Designing a nanobody against peptidyl-tRNA hydrolase

Our target is peptidyl-tRNA hydrolase from Methanohalobium: MFEKLKNFHNKFVPSTCNHQCRQVIVYCTQSYLSHEDYVDKIDHVAKASINKANEMDYDIWCCYCYQDTVLLMCNDFSEMDELYEKAVYGVGVPASFICNKNNNMIMMAIGPAKAQIIDNLVKNFDYF

Our starting nanobody, numbered sequentially like the target, is: QVQLQESGGGLVQAGGSLRLSCAASGNIDGIAFSGWYRQAPGKERELVAGITRSGKINYADSVKGRFTISRDNAKNTVYLQMNSLKPEDTAVYYCAVLQLIDRARFIPVWYWGQGTQVTVSS

Here is the predicted structure of the unmutated complex.
Amino acid sequence: MFEKLKNFHNKFVPSTCNHQCRQVIVYCTQSYLSHEDYVDKIDHVAKASINKANEMDYDIWCCYCYQDTVLLMCNDFSEMDELYEKAVYGVGVPASFICNKNNNMIMMAIGPAKAQIIDNLVKNFDYF
Amino acid sequence: QVQLQESGGGLVQAGGSLRLSCAASGNIDGIAFSGWYRQAPGKERELVAGITRSGKINYADSVKGRFTISRDNAKNTVYLQMNSLKPEDTAVYYCAVLQLIDRARFIPVWYWGQGTQVTVSS
């Protein structure tokens, strides 16, 4: 699912990893998918966002934050669009999405990036 | 694992009202979202109204001001009050819940009722 990077001994990382980096997955309830479709799509969207992350944030997240991941809900396609715009064009954190056949964002991954930035972006969204 | 029982559909004249109920049973811990979806013949199933665990409510634009979603946690029941009904509200109405069943895999599951027919005559 997630690639294991270089072992810990090759880099200096912070002595504490207190959820310093985080990824979020956002599901839009205005649409729905079968269980099999969720399984197939989660890896794609998460990996696409990971591949855009800077190396330091990825290393901290993967190796010292236990790939801390939070699941959120969004009820509205327009909220999905606004969140993507704020993430990528507002604060400049990695994000990727998957659309349905009508070109609406139904699933999104944001990060891994600094947890403080992520949490501020998503502070008004409901978690699972 | 979650079972949903809808009731309250039927035939009604335009301008009338109906109240749908959806009772949830089984392993209901971890339900994060409950809602009503509808499907008219030849159309895609669409969200009508939803309510999250925290109580955040969303309505489709076509039903705002006419429909009200509510929840009774003691009865594990979600209601849809439908007022000022129009012929275009004619559809099968489905209760649905979204539950996170495998947090380690980050994958939710939708559970659906069997659907209840709402028919609005002019």
């Amino acid at each position: 699912m997630f690639e294991k990077l270089k072992n810990f001994h090759n880099k200096f990382v912070p002595s504490t990893c207190n959820h310093q980096c985080r990824q979020v997955i956002v599901y839009c309830t205005q649409s729905y998918l079968s269980h099999e479709d969720y399984v197939d799509k989660i890896d794609h969207v998460a990996k696409a966002s990971i591949n855009k992350a800077n190396e330091m944030d990825y290393d901290i997240w993967c190796c010292y934050c236990y790939q801390d991941t939070v699941l959120l809900m969004c009820n509205d396609f327009s909220e999905m669009d606004e969140l993507y715009e704020k993430a990528v064009y507002g604060v400049g954190v990695p994000a990727s999405f998957i659309c349905n056949k009508n070109n609406n964002m139904i699933m999104m991954a944001i990060g891994p990036a600094k947890a403080q930035i992520i949490d501020n972006l998503v502070k008004n969204f409901d978690y699972f | 694992q979650v079972q949903l029982q809808e009731s309250g559909g039927g035939l009604v004249q335009a301008g009338g009202s109906l109240r749908l109920s959806c009772a949830a049973s089984g392993n209901i811990d971890g339900i994060a979202f409950s809602g009503w979806y509808r499907q008219a013949p030849g159309k895609e199933r669409e969200l009508v109204a939803g309510i999250t665990r925290s109580g955040k409510i969303n309505y489709a634009d076509s039903v705002k001001g006419r429909f009200t979603i509510s929840r009774d946690n003691a009865k594990n029941t979600v209601y849809l009050q439908m007022n000022s009904l129009k012929p275009e509200d004619t559809a099968v109405y489905y209760c649905a819940v979204l539950q996170l069943i495998d947090r380690a895999r980050f994958i939710p599951v939708w559970y659906w009722g069997q659907g209840t027919q709402v028919t609005v005559s002019s």

Every structure and binding outcome here comes from computation, not measurement.

We begin with L100K and V109I in CDR3, where Leu100 rests against the target's Leu71 and Phe128, and Val109 against its His35. As far as predicted binding goes, the pair is strongly detrimental. No reliable pose emerges. A charge on that hydrophobic patch is a plausible cause, though we cannot separate the mutations.

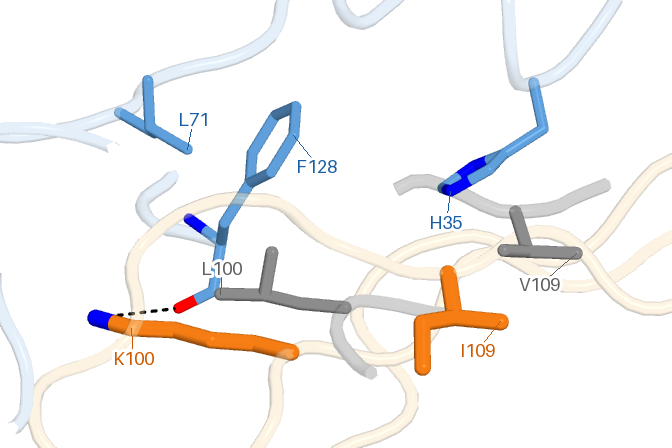
L100K and V109I near His35, Leu71 and Phe128, with old side chains gray, new ones orange and target residues blue. Dashes in these pictures mark polar contacts in a single prediction; the text counts only contacts that most of the models share.

Next come T52V and F106I. In CDR2, Thr52 contacts the target's Met73 and hydrogen-bonds to its Asp126, while Phe106 in CDR3 touches the target's Tyr27, Thr69 and Leu71. These mutations likely make the nanobody a far looser binder than the parent sequence, our best so far. The complex is too uncertain to read, but valine lacks threonine's hydroxyl, and isoleucine may fit poorly.

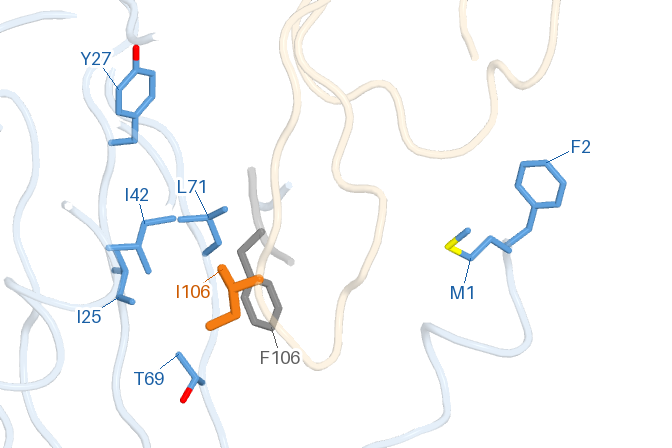
F106I near the target's Tyr27, Ile42, Thr69 and Leu71.

Now take R53V and L100I. Arg53 in CDR2 only grazes the target's Tyr127 and Phe128, and Leu100 sits on its Leu71 and Phe128. Introducing both sharply lowers predicted affinity, leaving no trustworthy pose. Isoleucine is still hydrophobic, so perhaps shape matters at 100, or losing the arginine is costly.

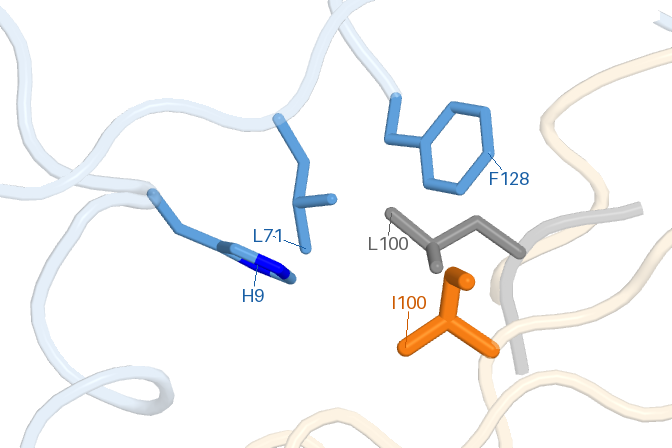
L100I near the target's His9, Leu71 and Phe128.

Our next design combines I101V, F106L and I107L in CDR3. Ile101 has no persistent contact, Phe106 meets the target's Tyr27, Thr69 and Leu71, and Ile107 its Val39. In this model, the trio appears to leave the nanobody better at binding, and it becomes the parent sequence. Leu106 lies against the target's Ile42 and Thr69, its backbone hydrogen bond switching from Tyr27 to Tyr38. Leu107 moves to the target's His35, and Val101 stays clear. The loop may simply sit more comfortably.

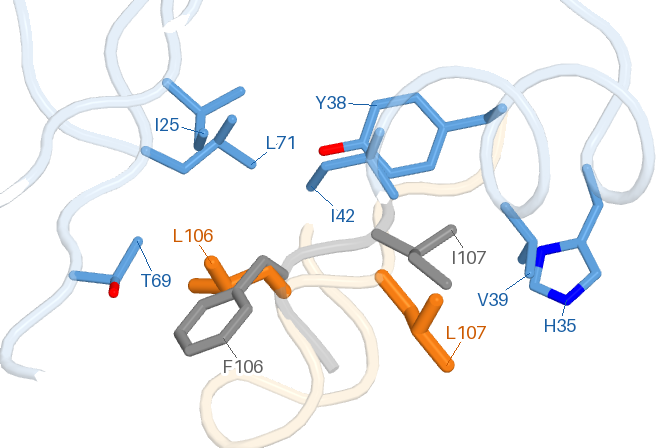
F106L and I107L near the target's His35, Tyr38, Val39, Ile42 and Thr69.

We turn to F33Y and L98K. Phe33 in CDR1 touches the target's Thr29, and Leu98 in CDR3 its Tyr27 and Phe128. For predicted binding, the combination is highly detrimental, and the model cannot place the nanobody with confidence. Both mutations add polarity, and lysine's charge may be especially costly beside those rings.

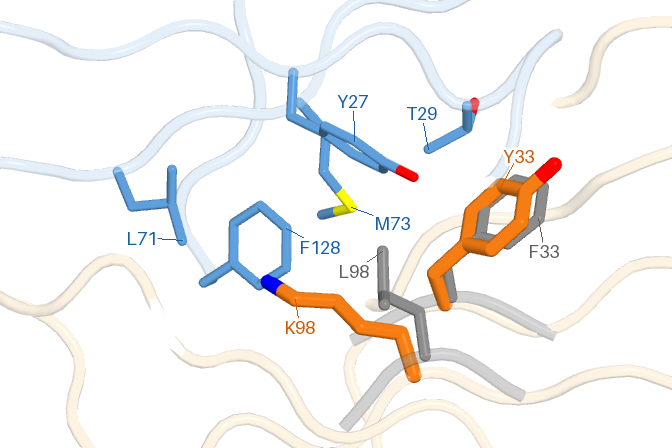
L98K and F33Y, laid onto the earlier design's pose, near the target's Tyr27, Thr29 and Phe128.

Consider P108M and W110V in CDR3. Pro108 nestles against the target's Tyr38, Leu71 and Phe128, while Trp110 hydrogen-bonds to its Tyr27 and leans on Tyr27 and Tyr32. The result is likely a looser binder than the parent sequence. Met108 keeps the target's Tyr38 and Phe128, but Val110 merely brushes its Leu33, and our Leu107 loses its contact. Valine probably cannot replace tryptophan's broad, hydrogen-bonding ring.

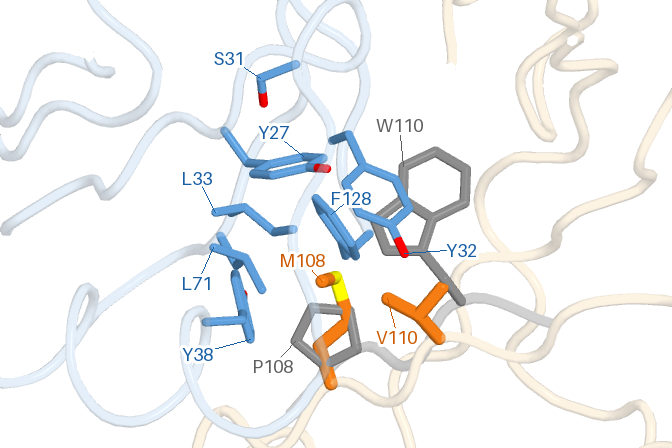
P108M and W110V near the target's Tyr27, Tyr32, Leu33, Tyr38 and Phe128.

Then we have A32F and L106V. Ala32 in CDR1 lies against the target's Met73 and Phe128, and Leu106 against its Ile42 and Thr69. Introducing them greatly lowers computed affinity, with no dependable pose. Phenylalanine may overfill alanine's space, and valine, branched near the backbone like the earlier isoleucine, may not suit 106.

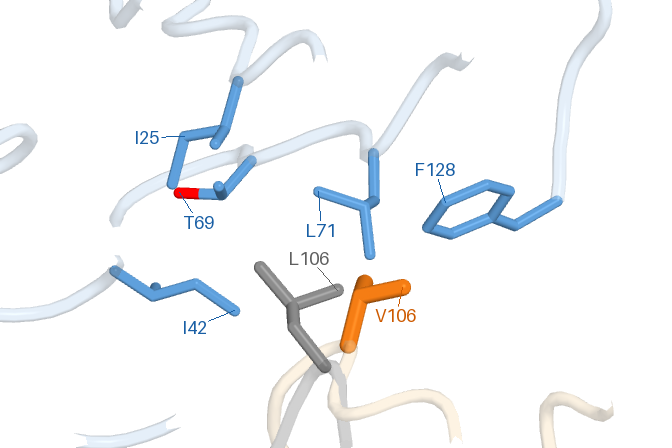
L106V near the target's Ile42, Thr69 and Leu71.

The following design carries T52F and R105E. Thr52 touches the target's Met73 and hydrogen-bonds to its Asp126, and Arg105 in CDR3 forms a salt bridge with its Glu3. In this model, the pair appears to leave the nanobody worse at binding. Phe52 spreads across the target's Thr29, Met73, Asn75 and Asp126 without the hydrogen bond, and Glu105 has no lasting partner. Our Lys56 also trades the target's Glu79 and Asn75 for Asp126. The extra packing probably fails to repay the lost polar interactions.

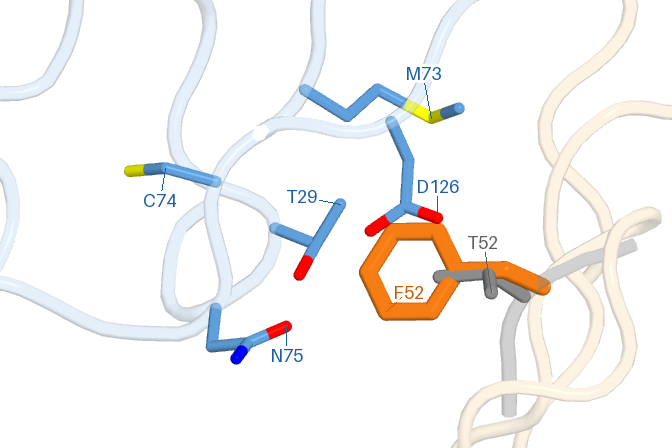
T52F near the target's Thr29, Met73, Asn75 and Asp126.

Now come A32L, R103Y and W110H. Ala32 contacts the target's Met73 and Phe128, Arg103 in CDR3 hydrogen-bonds to that phenylalanine's backbone, and Trp110 engages the target's Tyr27 and Tyr32. As far as modelled binding goes, the set is severely detrimental. Without a credible pose, we can only suspect crowding at 32, a lost bond at 103 or too small a ring at 110.

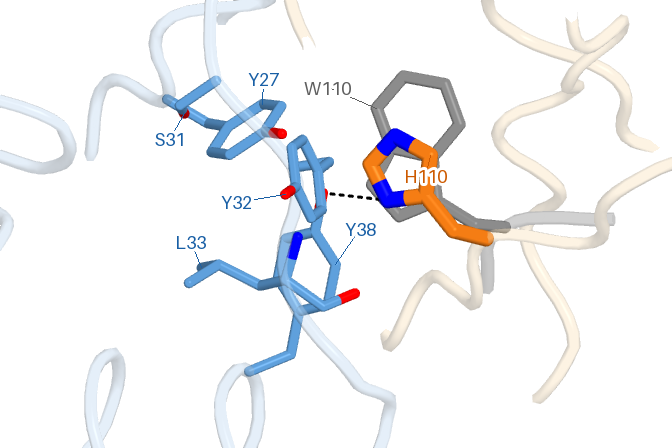
W110H near the target's Tyr27, Tyr32 and Tyr38.

Next are L106N and V109E. Leu106 rests on the target's Ile42 and Thr69, with its backbone bonded to Tyr38, while Val109 hardly reaches the target's His35. These likely make the nanobody a tighter binder, and we carry both forward. Asn106 keeps the backbone bond, adds a hydrogen bond to the target's Thr69 backbone and touches its Leu71. Glu109 now contacts and hydrogen-bonds to the target's His35, and our Leu107 gains its Tyr38. Both polar side chains find partners, which plausibly explains the gain.

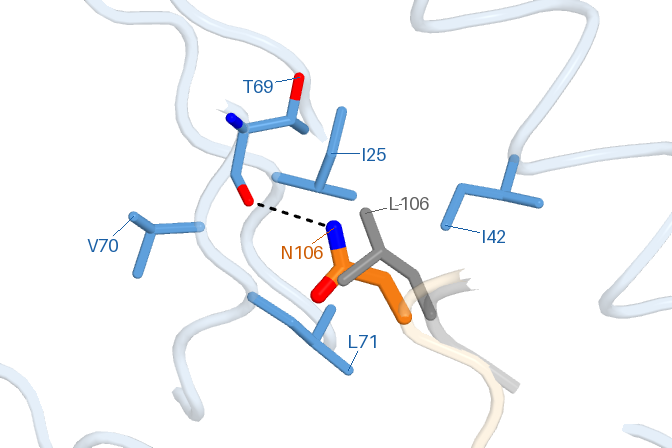
L106N near the target's Ile42, Thr69, Val70 and Leu71.

We move to F33W and L98F. Phe33 lies on the target's Thr29 and Met73, and Leu98 on its Tyr27 and Phe128. Introducing these larger residues markedly lowers predicted affinity. Trp33 adds hydrogen bonds to the target's Thr29 and Asn75, and Phe98 additionally reaches its Thr29 and Tyr38. But our Asn106 loses both hydrogen bonds and its packing, so the bulk may dislodge another part of CDR3.

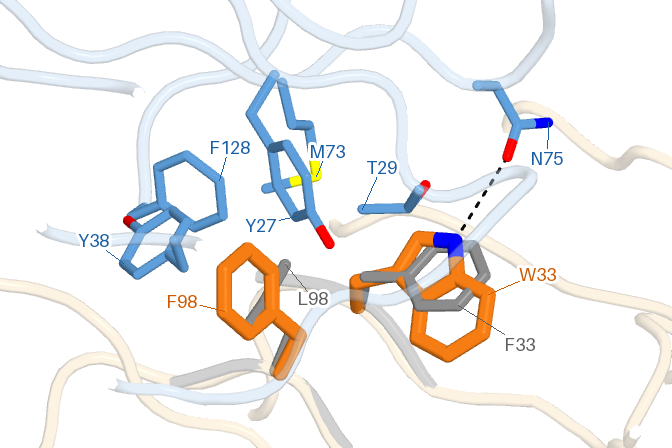
L98F and F33W, with the old binder laid onto the new pose, near the target's Tyr27, Thr29, Tyr38 and Asn75.

Now consider S34M and P108V. Ser34 in CDR1 has no regular target contact, and Pro108 touches the target's Tyr38, Leu71 and Phe128. In this model, the pair appears to leave the nanobody better at binding, giving us a new parent sequence. Val108 sits among the target's Tyr27, Tyr38 and Phe128, our Trp110 gains packing against its Tyr27 and Thr29, and our Arg53 bonds to its Tyr127 backbone. Compact valine may suit this aromatic cluster, though Met34, still out of contact, could help indirectly.

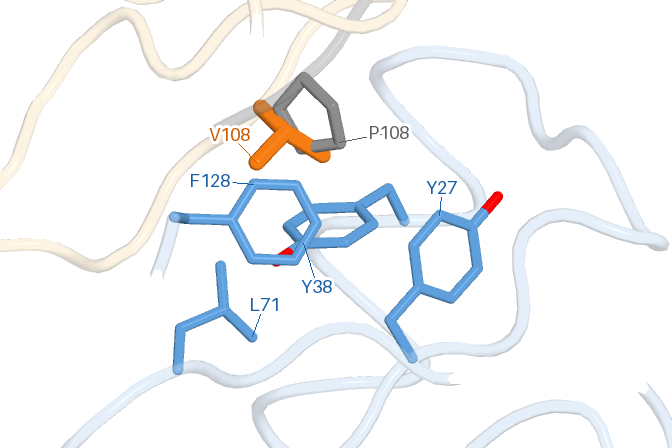
P108V near the target's Tyr27, Tyr38, Leu71 and Phe128.

Another design brings F33L, R53K and N58S. Phe33 contacts the target's Thr29 and Met73, while Arg53 and Asn58 in CDR2 hydrogen-bond to its backbone at Tyr127 and Asn75, respectively. For predicted binding, the set is about neutral, so the parent sequence stays. Leu33 keeps the target's Thr29, Lys53 bonds to its Phe128 backbone, and Ser58 only skims its Asn75. Our Thr52 loses its hydrogen bond, while our Leu98 gains a contact. Similar chemistry at 33 and 53 may preserve enough of the fit.

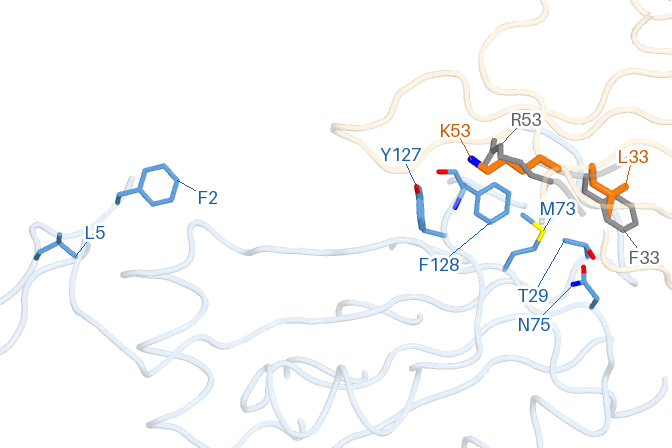
R53K and F33L near the target's Thr29, Met73, Tyr127 and Phe128.

We come to M34Y in CDR1 and I51L in CDR2, where neither original residue consistently touches the target. The design is likely neither tighter nor looser than the parent sequence, which we keep. Neither replacement makes steady contact, which may explain the tolerance, although our Arg53 loses its hydrogen bond.

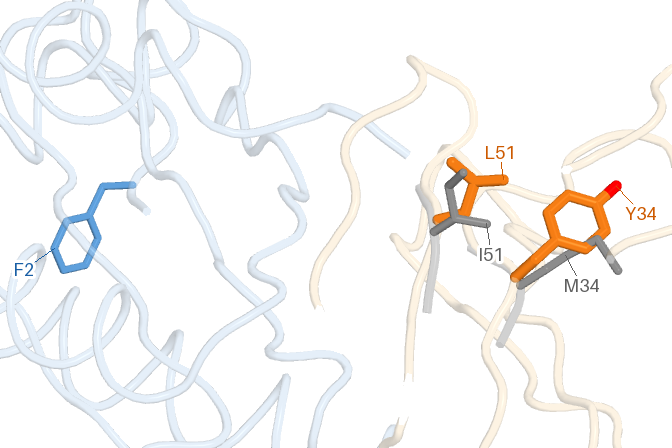
M34Y and I51L with the target's Phe2.

Now take F33N and V108Y. Phe33 rests on the target's Thr29 and Met73, and Val108 among its Tyr27, Tyr38 and Phe128. Introducing them steeply lowers predicted affinity, and no convincing pose remains. Asparagine may give up hydrophobic packing, while tyrosine may crowd the target's rings.

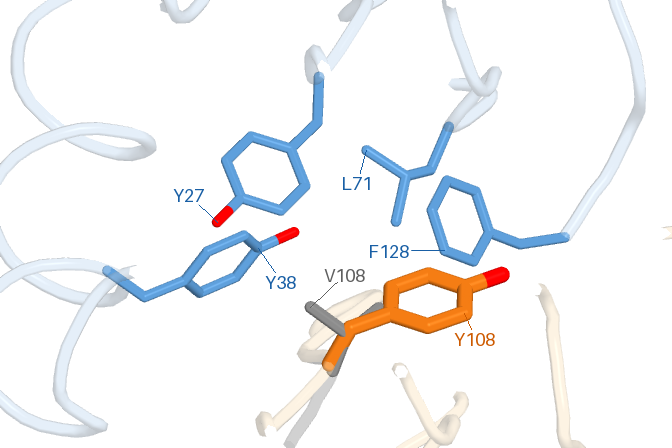
V108Y, laid onto the earlier design's pose, near the target's Tyr27, Tyr38, Leu71 and Phe128.

Our best design carries S34M, I101V, F106N, I107L, P108V and V109E. It is predicted to bind far better than the start, with a confidently modelled interface.

Its sequence is: QVQLQESGGGLVQAGGSLRLSCAASGNIDGIAFMGWYRQAPGKERELVAGITRSGKINYADSVKGRFTISRDNAKNTVYLQMNSLKPEDTAVYYCAVLQLVDRARNLVEWYWGQGTQVTVSS

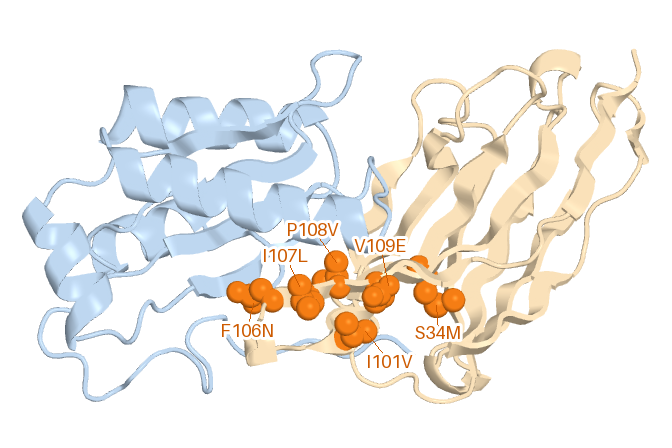
The final complex, with the target pale blue, the binder pale orange and side chains that differ from the start as orange spheres.

So what does this target want? The predictions favor modest hydrophobic side chains, our Leu98, Leu100, Leu107 and Val108, against the cluster formed by its Tyr27, Tyr38 and Phe128. They favor a small residue at our position 32, phenylalanine or leucine at 33, and tryptophan at 110, with framework residues helping to cover the target's Tyr32. Around this core, they favor polar groups with partners: our Asn106 for the target's Thr69 backbone, Glu109 for its His35, and Thr52, Ser54 and Lys56 for its Asp126.

Because mutations always came in groups, the warnings are inferences. The predictions argue against lysine at 98 or 100, isoleucine at 100, isoleucine or valine at 106, a smaller residue at 110, and extra bulk at 32, 33, 98 or 108, even when that bulk adds contacts.